# Mutating a Nanobody Against Riboflavin Synthase

Target, riboflavin synthase: MFTGIVEAIGRVVDIRPRLKEKGLRMMVEAPFYFKEDVGSGQSIAVNGTCLTVTEWKDHCFLTDISPETLDKTYFDQLSKGAGVNLERAMKFSDRVNGHWVTGHVDGIGKILKIESQGEFSKFIFEFKKEWMKYIVKKGSIAIDGISLTVNECMENQVEVMIIPETLQKTTLGQKKVGESVQVELDIIGKYVEKYIRP

Starting nanobody binder, numbered sequentially: EVQLVESGGGLVQAGGSLRLSCAASGFTVSDFRVDWYRQAPGKQRVVVASILLSGYASYSNSVKGRFTISRDNAKNTVYLQMNSLKPEDTAVYYCAAIQPGLGPDERIEYWGQGTQVTVSS

Predicted starting complex, target first:
């Protein structure tokens, strides 16, 4: 479980097909103190995707990405050198400063527009039509592992306002119009939709 | 020829400041993670600051808020700005440039010779 409060921007050191098995193997550079807290078999969210640490080398962690995860994410489009948002899995006593983020990405959205508004930036995303029933104004959504509040939503578009700190401390500050983002819908929205709407 | 050279160490009073430089030649420093380590007398070498390939800076708890790591790509140099120095910061400071990789043949690691920092009370 995660909060959607990104801790660091890491970098993909290497990403390649697994030998004799399906999926990818990825090596990710992380802050040196992550190794002290996260052991093998524990999880780190990478762009909002819960991935299991298999091994640590030089403050980089190794992880395997299943074909099922690849179907929902853009990891197969990442290359060596790509920046990625990192968050360690919650401890029992941690604060949920964002929202409940499972690390199970629902799919890929696309950036349609970025507008500067003083120090803030407005992002407009294009999402799948079928996702819009899980998204409400002032609700929460995770985009590339970042917990964000929905400012407006209509048809298949979602608008968020991004504060300067988020632009500086996450990969959103480096994203351009037309680029993909990984999206996790609020788990609360999924359960409400399932049980209220037959 | 590959070199990584630290400079800027010296004697300073408690509460003072120093700026260490880690100058790279023979390779592009921005292709590497650069760590600053320190080794106090009789102790093991420990990392105090890192600048990742992404440019993200991180710090040990003992120096957070007092030290700042930065990179100047035009000068091929990494800096460690050390403010509010304390006697316990006395150590030999080393920079290391690391290009991590999956296999041992894909990994590159360079070390400087170290620069002494002495903080008097």
């Amino acid at each position: 479980m995660f909060t959607g409060i990104v801790e660091a921007i890491g970098r993909v050191v290497d990403i390649r097909p697994r030998l004799k098995e399906k999926g990818l193997r990825m090596m990710v550079e992380a802050p040196f103190y992550f190794k002290e807290d996260v052991g093998s078999g524990q999880s780190i969210a990478v762009n909002g995707t819960c991935l299991t640490v298999t091994e640590w080398k030089d403050h980089c962690f190794l992880t395997d990405i299943s074909p099922e995860t690849l179907d929902k994410t853009y990891f197969d489009q990442l290359s060596k050198g790509a920046g990625v948002n990192l968050e360690r899995a919650m401890k029992f006593s941690d604060r949920v400063n964002g929202h409940w983020v499972t690390g199970h990405v629902d799919g890929i959205g696309k950036i349609l527009k970025i507008e500067s508004q003083g120090e803030f930036s407005k992002f407009i995303f294009e999402f799948k039509k079928e996702w819009m029933k899980y998204i409400v104004k002032k609700g929460s959504i995770a985009i590339d592992g970042i917990s964000l509040t929905v400012n407006e939503c209509m048809e298949n578009q979602v608008e968020v306002m991004i504060i300067p700190e988020t632009l500086q401390k996450t990969t959103l500050g480096q994203k351009k119009v037309g680029e993909s983002v990984q999206v996790e819908l609020d788990i609360i929205g999924k359960y409400v939709e399932k049980y209220i709407r037959p | 020829e590959v070199q990584l050279v630290e400079s800027g160490g010296g004697l300073v009073q408690a509460g003072g400041s120093l700026r260490l430089s880690c100058a790279a030649s023979g390779f592009t420093v921005s292709d590497f993670r650069v760590d600053w380590y320190r080794q106090a007398p009789g102790k093991q070498r420990v990392v105090v600051a890192s600048i990742l390939l992404s440019g993200y800076a991180s710090y040990s708890n003992s120096v957070k808020g007092r030290f700042t790591i930065s990179r100047d790509n035009a000068k091929n140099t990494v800096y460690l700005q050390m403010n509010s120095l304390k006697p316990e910061d006395t150590a030999v400071y080393y920079c290391a440039a690391i290009q991590p990789g999956l296999g041992p043949d894909e990994r590159i690691e360079y070390w400087g010779q170290g620069t002494q920092v002495t903080v008097s009370s």

None of these binders was made or assayed; all structures and outcomes are computed predictions.

## Variant 1

Binder CDR3 received Ile98 to Val and Gly101 to Arg. Ile98 had no steady target contact, while Gly101 grazed target Val13, Met27 and Lys57. The mutations rendered the binder far less sticky in the prediction, so the starting design remained the template. No reliable pose emerged; arginine may have crowded a largely nonpolar patch.

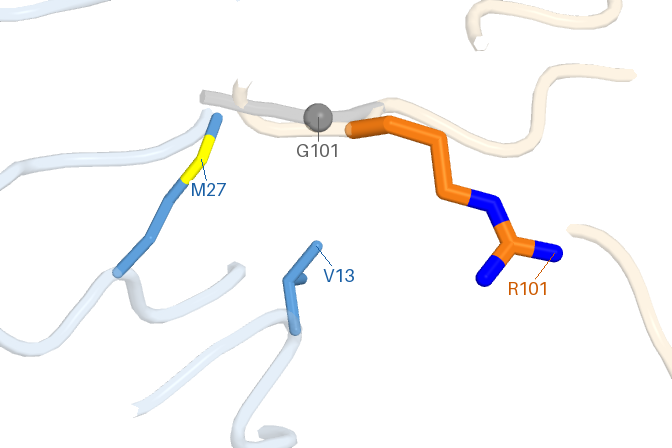
Gly101 to Arg, with the old residue gray, the new one orange, and target Val13 and Met27 blue. The close-ups each come from a single predicted structure, whose polar contacts are dashed; the description keeps to bonds found in a majority of the models.

## Variant 2

Ser54 to Ala in CDR2 accompanied Ile108 to Leu in CDR3. Ser54 lay against target Ile9 and hydrogen-bonded to its backbone; Ile108 lacked a steady partner. The variant was predicted to bind far worse and was dropped. Its placement was uncertain, but losing the serine hydroxyl plausibly contributed.

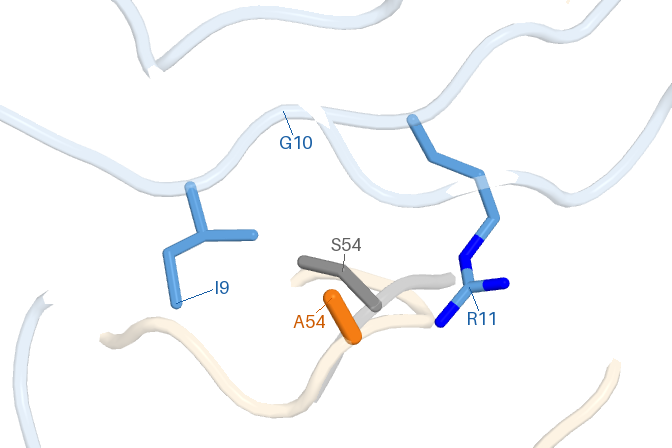
Ser54 to Ala beside target Ile9, Gly10 and Arg11.

## Variant 3

CDR1 received Arg33 to Lys and Asp35 to Tyr. Arg33 formed a salt bridge with target Glu29 and leaned on target His59, which Asp35 brushed. Modelled binding was much weaker than for the template, which was retained. No dependable complex formed; lysine's shorter reach or tyrosine's bulk may have spoiled the fit.

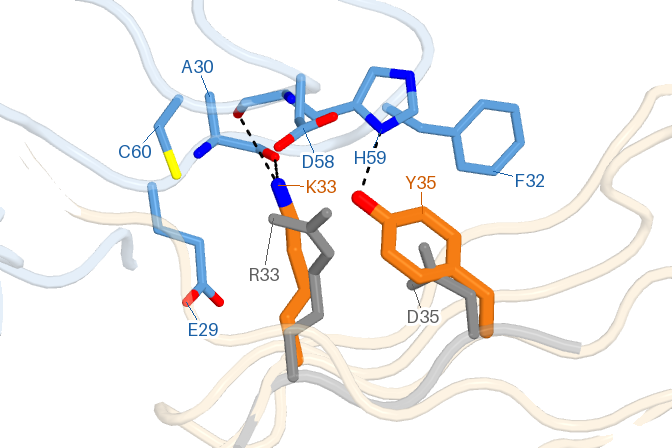
Arg33 to Lys and Asp35 to Tyr near target Glu29, Asp58 and His59.

## Variant 4

This variant combined Ser54 to Asn, Gly101 to Glu and Leu102 to Ile. Ser54 bonded to target Ile9, and Gly101 made only glancing contacts. Leu102 nestled among target Asp14, Arg16, Met27 and Leu62, with a backbone hydrogen bond to target Lys57. The computed verdict was strongly detrimental, and the template stood. Without a trustworthy pose, the cause remained open.

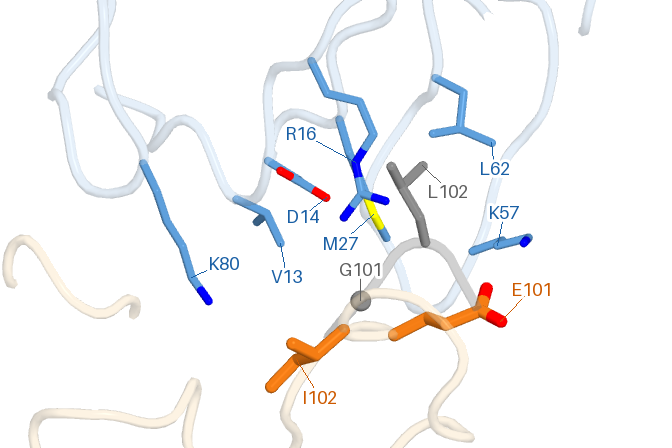
Leu102 to Ile and Gly101 to Glu, overlaid on the template's pose, near target Val13, Arg16, Met27 and Leu62.

## Variant 5

CDR2 received Leu53 to Tyr and Ala57 to Pro. Leu53 met target Arg11 and Glu29 through packing and backbone hydrogen bonds; Ala57 had no lasting contact. Binding was predicted to go up, and this variant became the template.

Tyr53 rested on target Arg11 and hydrogen-bonded to the backbones of target Gly10 and Gly83. Binder Asp31, Tyr56 and Pro100 gained contacts with target Arg11, Glu7 and Glu29, respectively. Pro57 found no steady partner but may have stiffened the CDR2 backbone. Neither mutation could be credited alone.

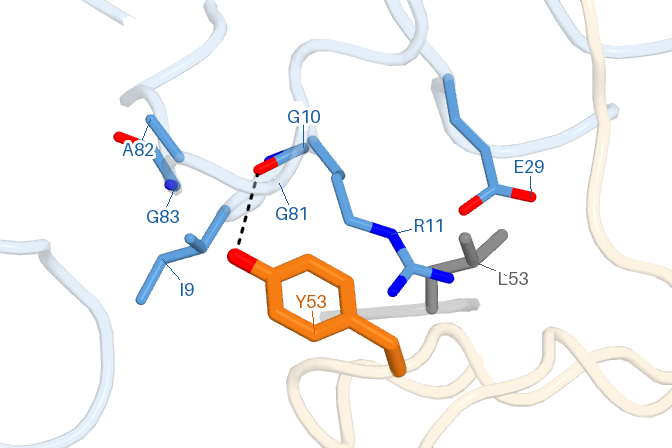
Leu53 to Tyr among target Gly10, Arg11, Glu29 and Gly83.

## Variant 6

Tyr53 to Leu was paired with Ser58 to Leu. Tyr53 bonded to target Gly10 and Gly83, while Ser58 sat against target Phe32 and Tyr33. Predicted affinity fell sharply, and neither mutation was kept. The binder could not be placed reliably; leucine at position 58 may have fitted poorly beside the aromatic rings.

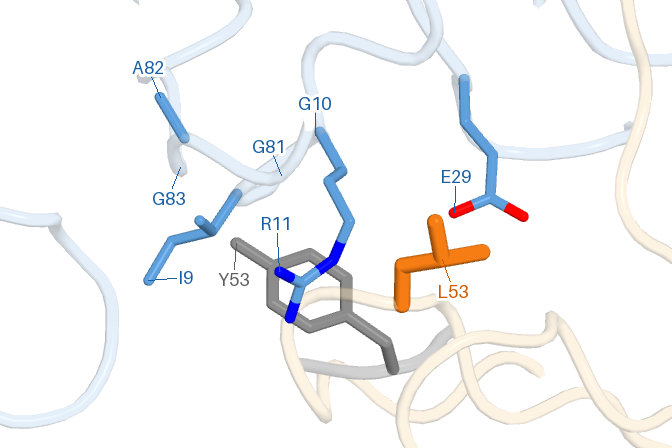
Tyr53 to Leu near target Gly10, Arg11 and Gly83.

## Variant 7

Tyr53 to Leu again removed the hydroxyl near target Gly10 and Gly83, now alongside Glu109 to Asp, at a CDR3 position without steady contact. The pair made the modelled binder far less sticky and was discarded. Leu53 returned to target Arg11 and Glu29, Asp109 stayed unengaged, and binder Asp31 and Tyr56 lost hydrogen bonds to target Arg11 and Tyr33, respectively. These changes did not clearly explain so large a decline.

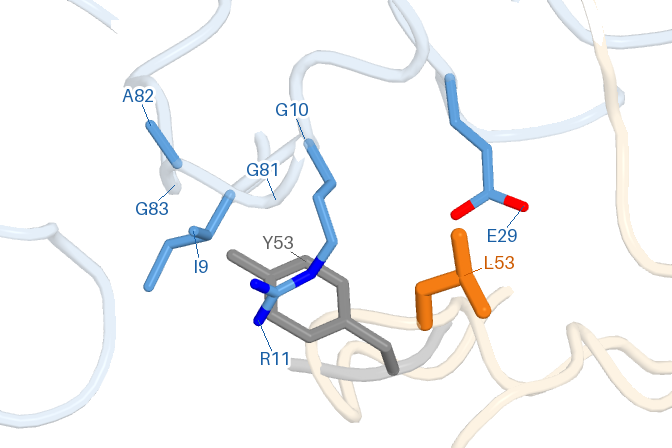
Tyr53 to Leu beside target Arg11 and Glu29.

## Variant 8

CDR3 received Pro100 to Glu and Gly101 to Pro. Pro100 pressed on target Val13, Glu29 and Cys60; Gly101 skimmed target Val13 and Met27. The variant was expected to bind far worse, leaving the template unchanged. No convincing pose was found. Moving the proline may have distorted the loop, or target Glu29 may have repelled the new carboxylate.

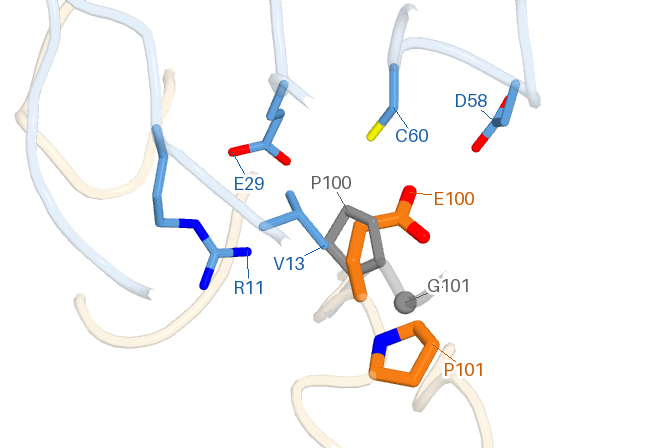
Pro100 to Glu and Gly101 to Pro near target Val13, Glu29 and Cys60.

## Variant 9

The binder received Phe32 to Tyr, Ser58 to Leu and Ile98 to Arg. Its Phe32 and Ile98 grazed target Arg11 and Asp58, respectively, while Ser58 contacted the target's Phe32 and Tyr33. Computed binding was much weaker, and the template stayed. The pose was unresolved, though a second setback involving Leu58 added suspicion about that side chain.

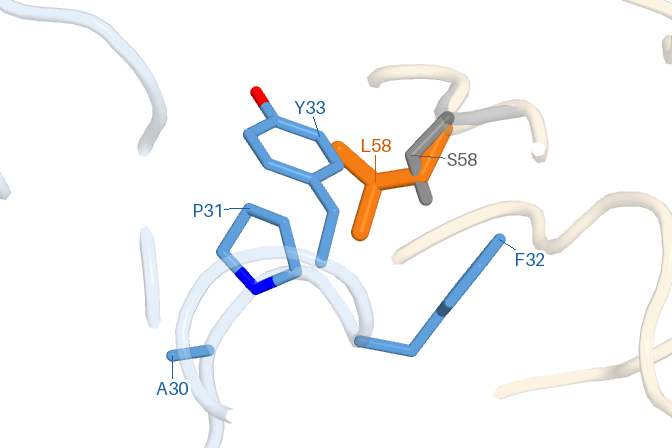
Ser58 to Leu, overlaid on the template's pose, beside target Pro31, Phe32 and Tyr33.

## Variant 10

Tyr53 to Leu came with Ser58 to Val and Gly103 to Glu. Tyr53 bonded to target Gly10 and Gly83, Ser58 touched target Phe32 and Tyr33, and Gly103 in CDR3 had no steady contact. The predicted verdict was beneficial, making this the new template.

Leu53 regained its backbone hydrogen bonds to target Arg11 and Glu29, and Val58 settled against target Pro31 and Phe32. Binder Tyr56 added contacts with target Ile9 and Lys169, while Glu103 remained unengaged. Compact, nonpolar valine plausibly suited the neighbouring rings, although its contribution was not isolated.

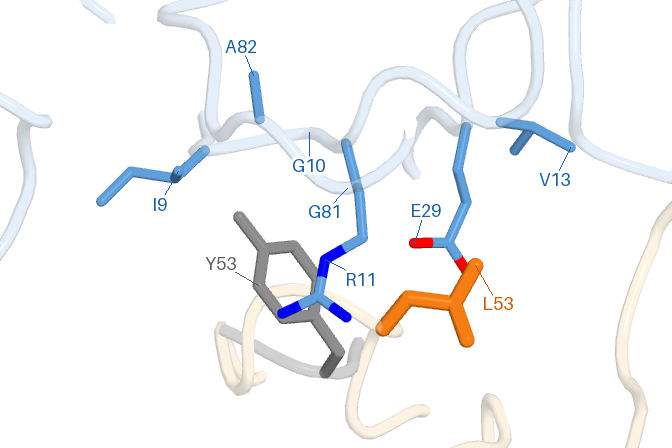
Tyr53 to Leu among target Ile9, Arg11 and Glu29.

## Variant 11

The mutations were Ser50 to Leu, Gly101 to Leu and Arg107 to Asn. Ser50 abutted target Phe32, Gly101 brushed target Val13 and Met27, and Arg107 formed a salt bridge with target Asp58. Binding was predicted to go down steeply, so the template was kept.

The binder shifted. Leu101 made a backbone hydrogen bond to target Lys57, but Leu50 and Asn107 scarcely reached the target, and binder Arg33 lost its salt bridge to target Glu29. Added bulk and lost charge may both have contributed.

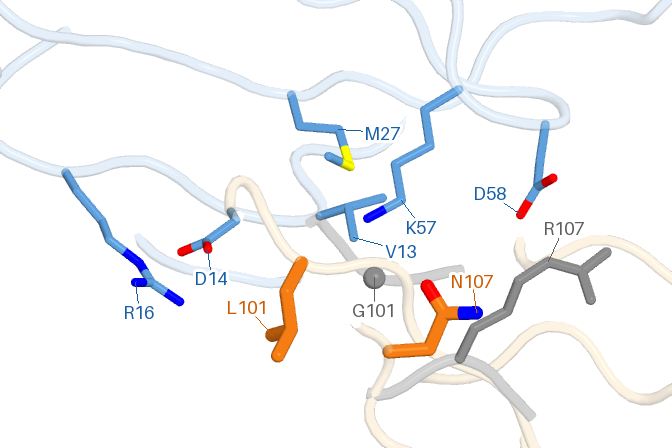
Gly101 to Leu and Arg107 to Asn near target Met27, Lys57 and Asp58.

## Variant 12

Ser54 to Ala was combined with Val58 to Ser. Ser54 bonded to the backbone of target Ile9, and Val58 lay on target Pro31 and Phe32. Modelled affinity fell markedly, and the variant was set aside. Ala54 still touched target Ile9 but lacked the hydrogen bond; Ser58 contacted target Pro31 and Tyr33. Losing a polar anchor, nonpolar packing or both probably outweighed new salt bridges elsewhere.

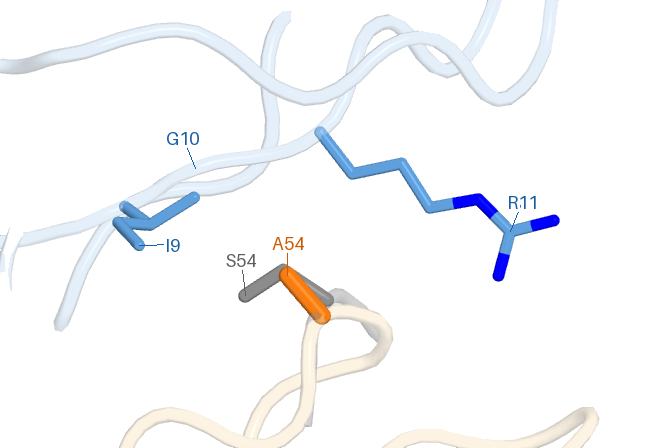
Ser54 to Ala next to target Ile9, Gly10 and Arg11.

## Variant 13

Leu52 to Arg accompanied Arg107 to Lys. Leu52 rested on target Glu29, Ala30 and Pro31, while Arg107 paired with target Asp58. The mutations left the binder far less sticky in the model and were not adopted. Arg52 hydrogen-bonded to the backbones of target Ile9 and Ala30, but neighbouring Leu53 lost its backbone bonds, and Lys107 hardly reached target Asp58. The long arginine may have dislodged CDR2.

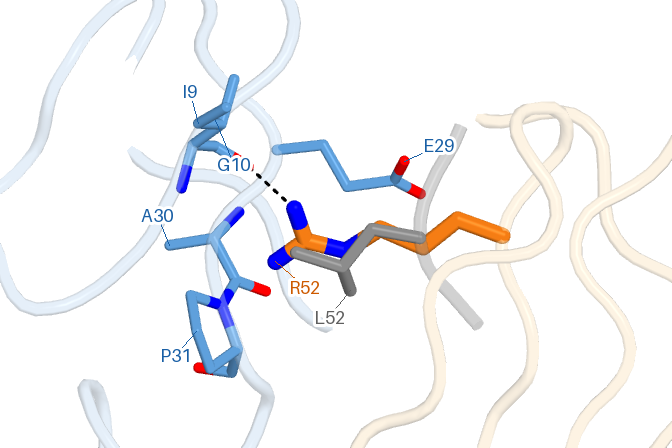
Leu52 to Arg near target Ile9, Glu29, Ala30 and Pro31.

## Variant 14

This variant carried Tyr56 to Phe, Val58 to Ser and Pro100 to Asn. Tyr56 bonded to the backbone of target Glu7 and touched target Ala8, Ile9 and Lys169. Val58 met target Pro31 and Phe32, and Pro100 met target Val13 and Cys60. Predicted binding was far worse, and the template held.

Phe56 retained only target Ala8 and Ile9, Ser58 added target Tyr33, and Asn100 hydrogen-bonded to target Asp58. The missing tyrosine hydroxyl, reduced nonpolar packing or a looser CDR3 could each have mattered.

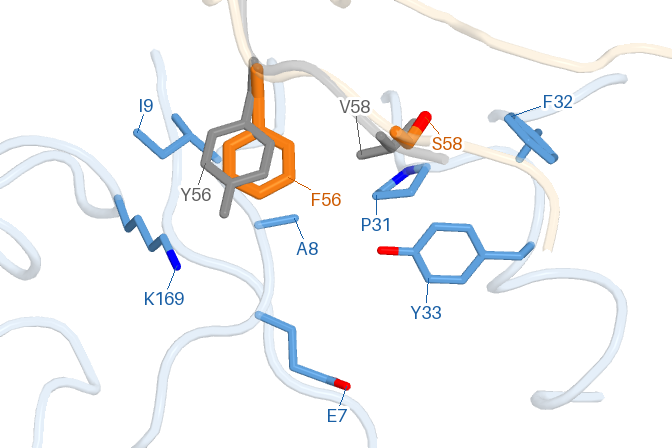
Tyr56 to Phe and Val58 to Ser near target Glu7, Ile9, Phe32 and Lys169.

## Variant 15

Ser54 to Asp, Tyr56 to Leu and Leu102 to Trp came together. Ser54 and Tyr56 bonded to the target backbone at Ile9 and Glu7, while Leu102 occupied the patch around target Met27 and Leu62. Computed binding was much weaker than for the template, which was retained. Trp102 additionally reached target Arg25 and Met26, but Asp54 and Leu56 kept only faint contacts. The broader CDR3 contact apparently could not offset a loosened CDR2.

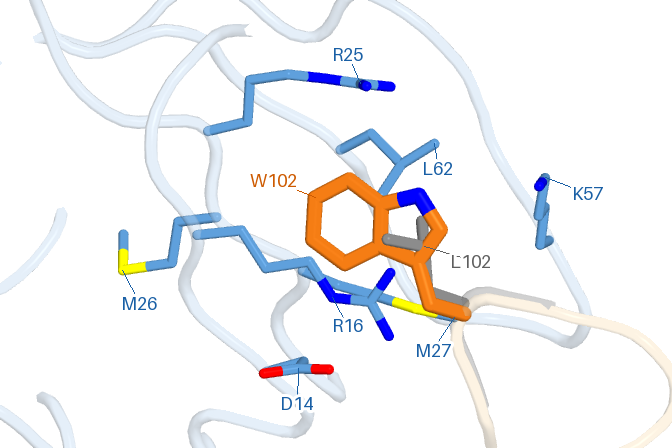
Leu102 to Trp among target Arg25, Met26, Met27 and Leu62.

## The resulting design

Variant 10 was the best overall, with predicted binding far better than the starting design's. Its net mutations were Ala57 to Pro, Ser58 to Val and Gly103 to Glu, and its interface was modelled with confidence.

Final sequence: EVQLVESGGGLVQAGGSLRLSCAASGFTVSDFRVDWYRQAPGKQRVVVASILLSGYPVYSNSVKGRFTISRDNAKNTVYLQMNSLKPEDTAVYYCAAIQPGLEPDERIEYWGQGTQVTVSS

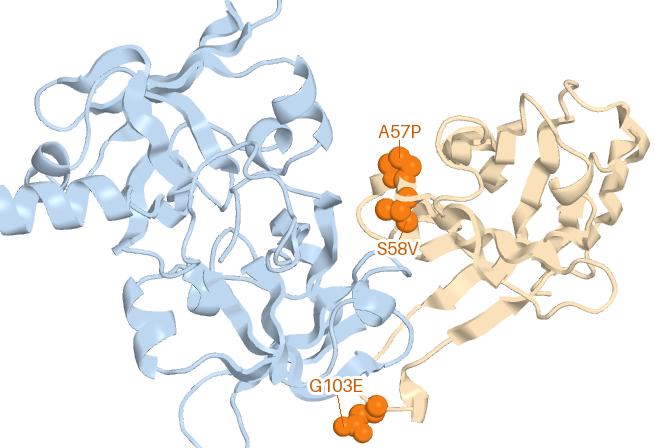
The whole final complex, with the target pale blue, the binder pale orange and side chains differing from the start as orange spheres.

## What the predictions favored

Because mutations always came in groups, individual preferences remained inferences. In binder CDR2, the predictions favored hydroxyls at Ser54 and Tyr56 to bond with the target backbone, and nonpolar Leu52 and Val58 around target Pro31 and Phe32. Position 53 accommodated leucine or tyrosine, depending on accompanying mutations. Binder Arg33 and Arg107 supplied salt bridges to target Glu29 and Asp58, while Pro100 and Leu102 covered the patch around target Val13, Met27 and Leu62. Binder Pro57 and Glu103 were retained without a direct contact to explain them.

The predictions disfavored variants that removed the CDR2 hydroxyls, shortened either arginine, replaced Pro100, Gly101 or Leu102, put a charge at position 52, or placed leucine at position 50 or 58.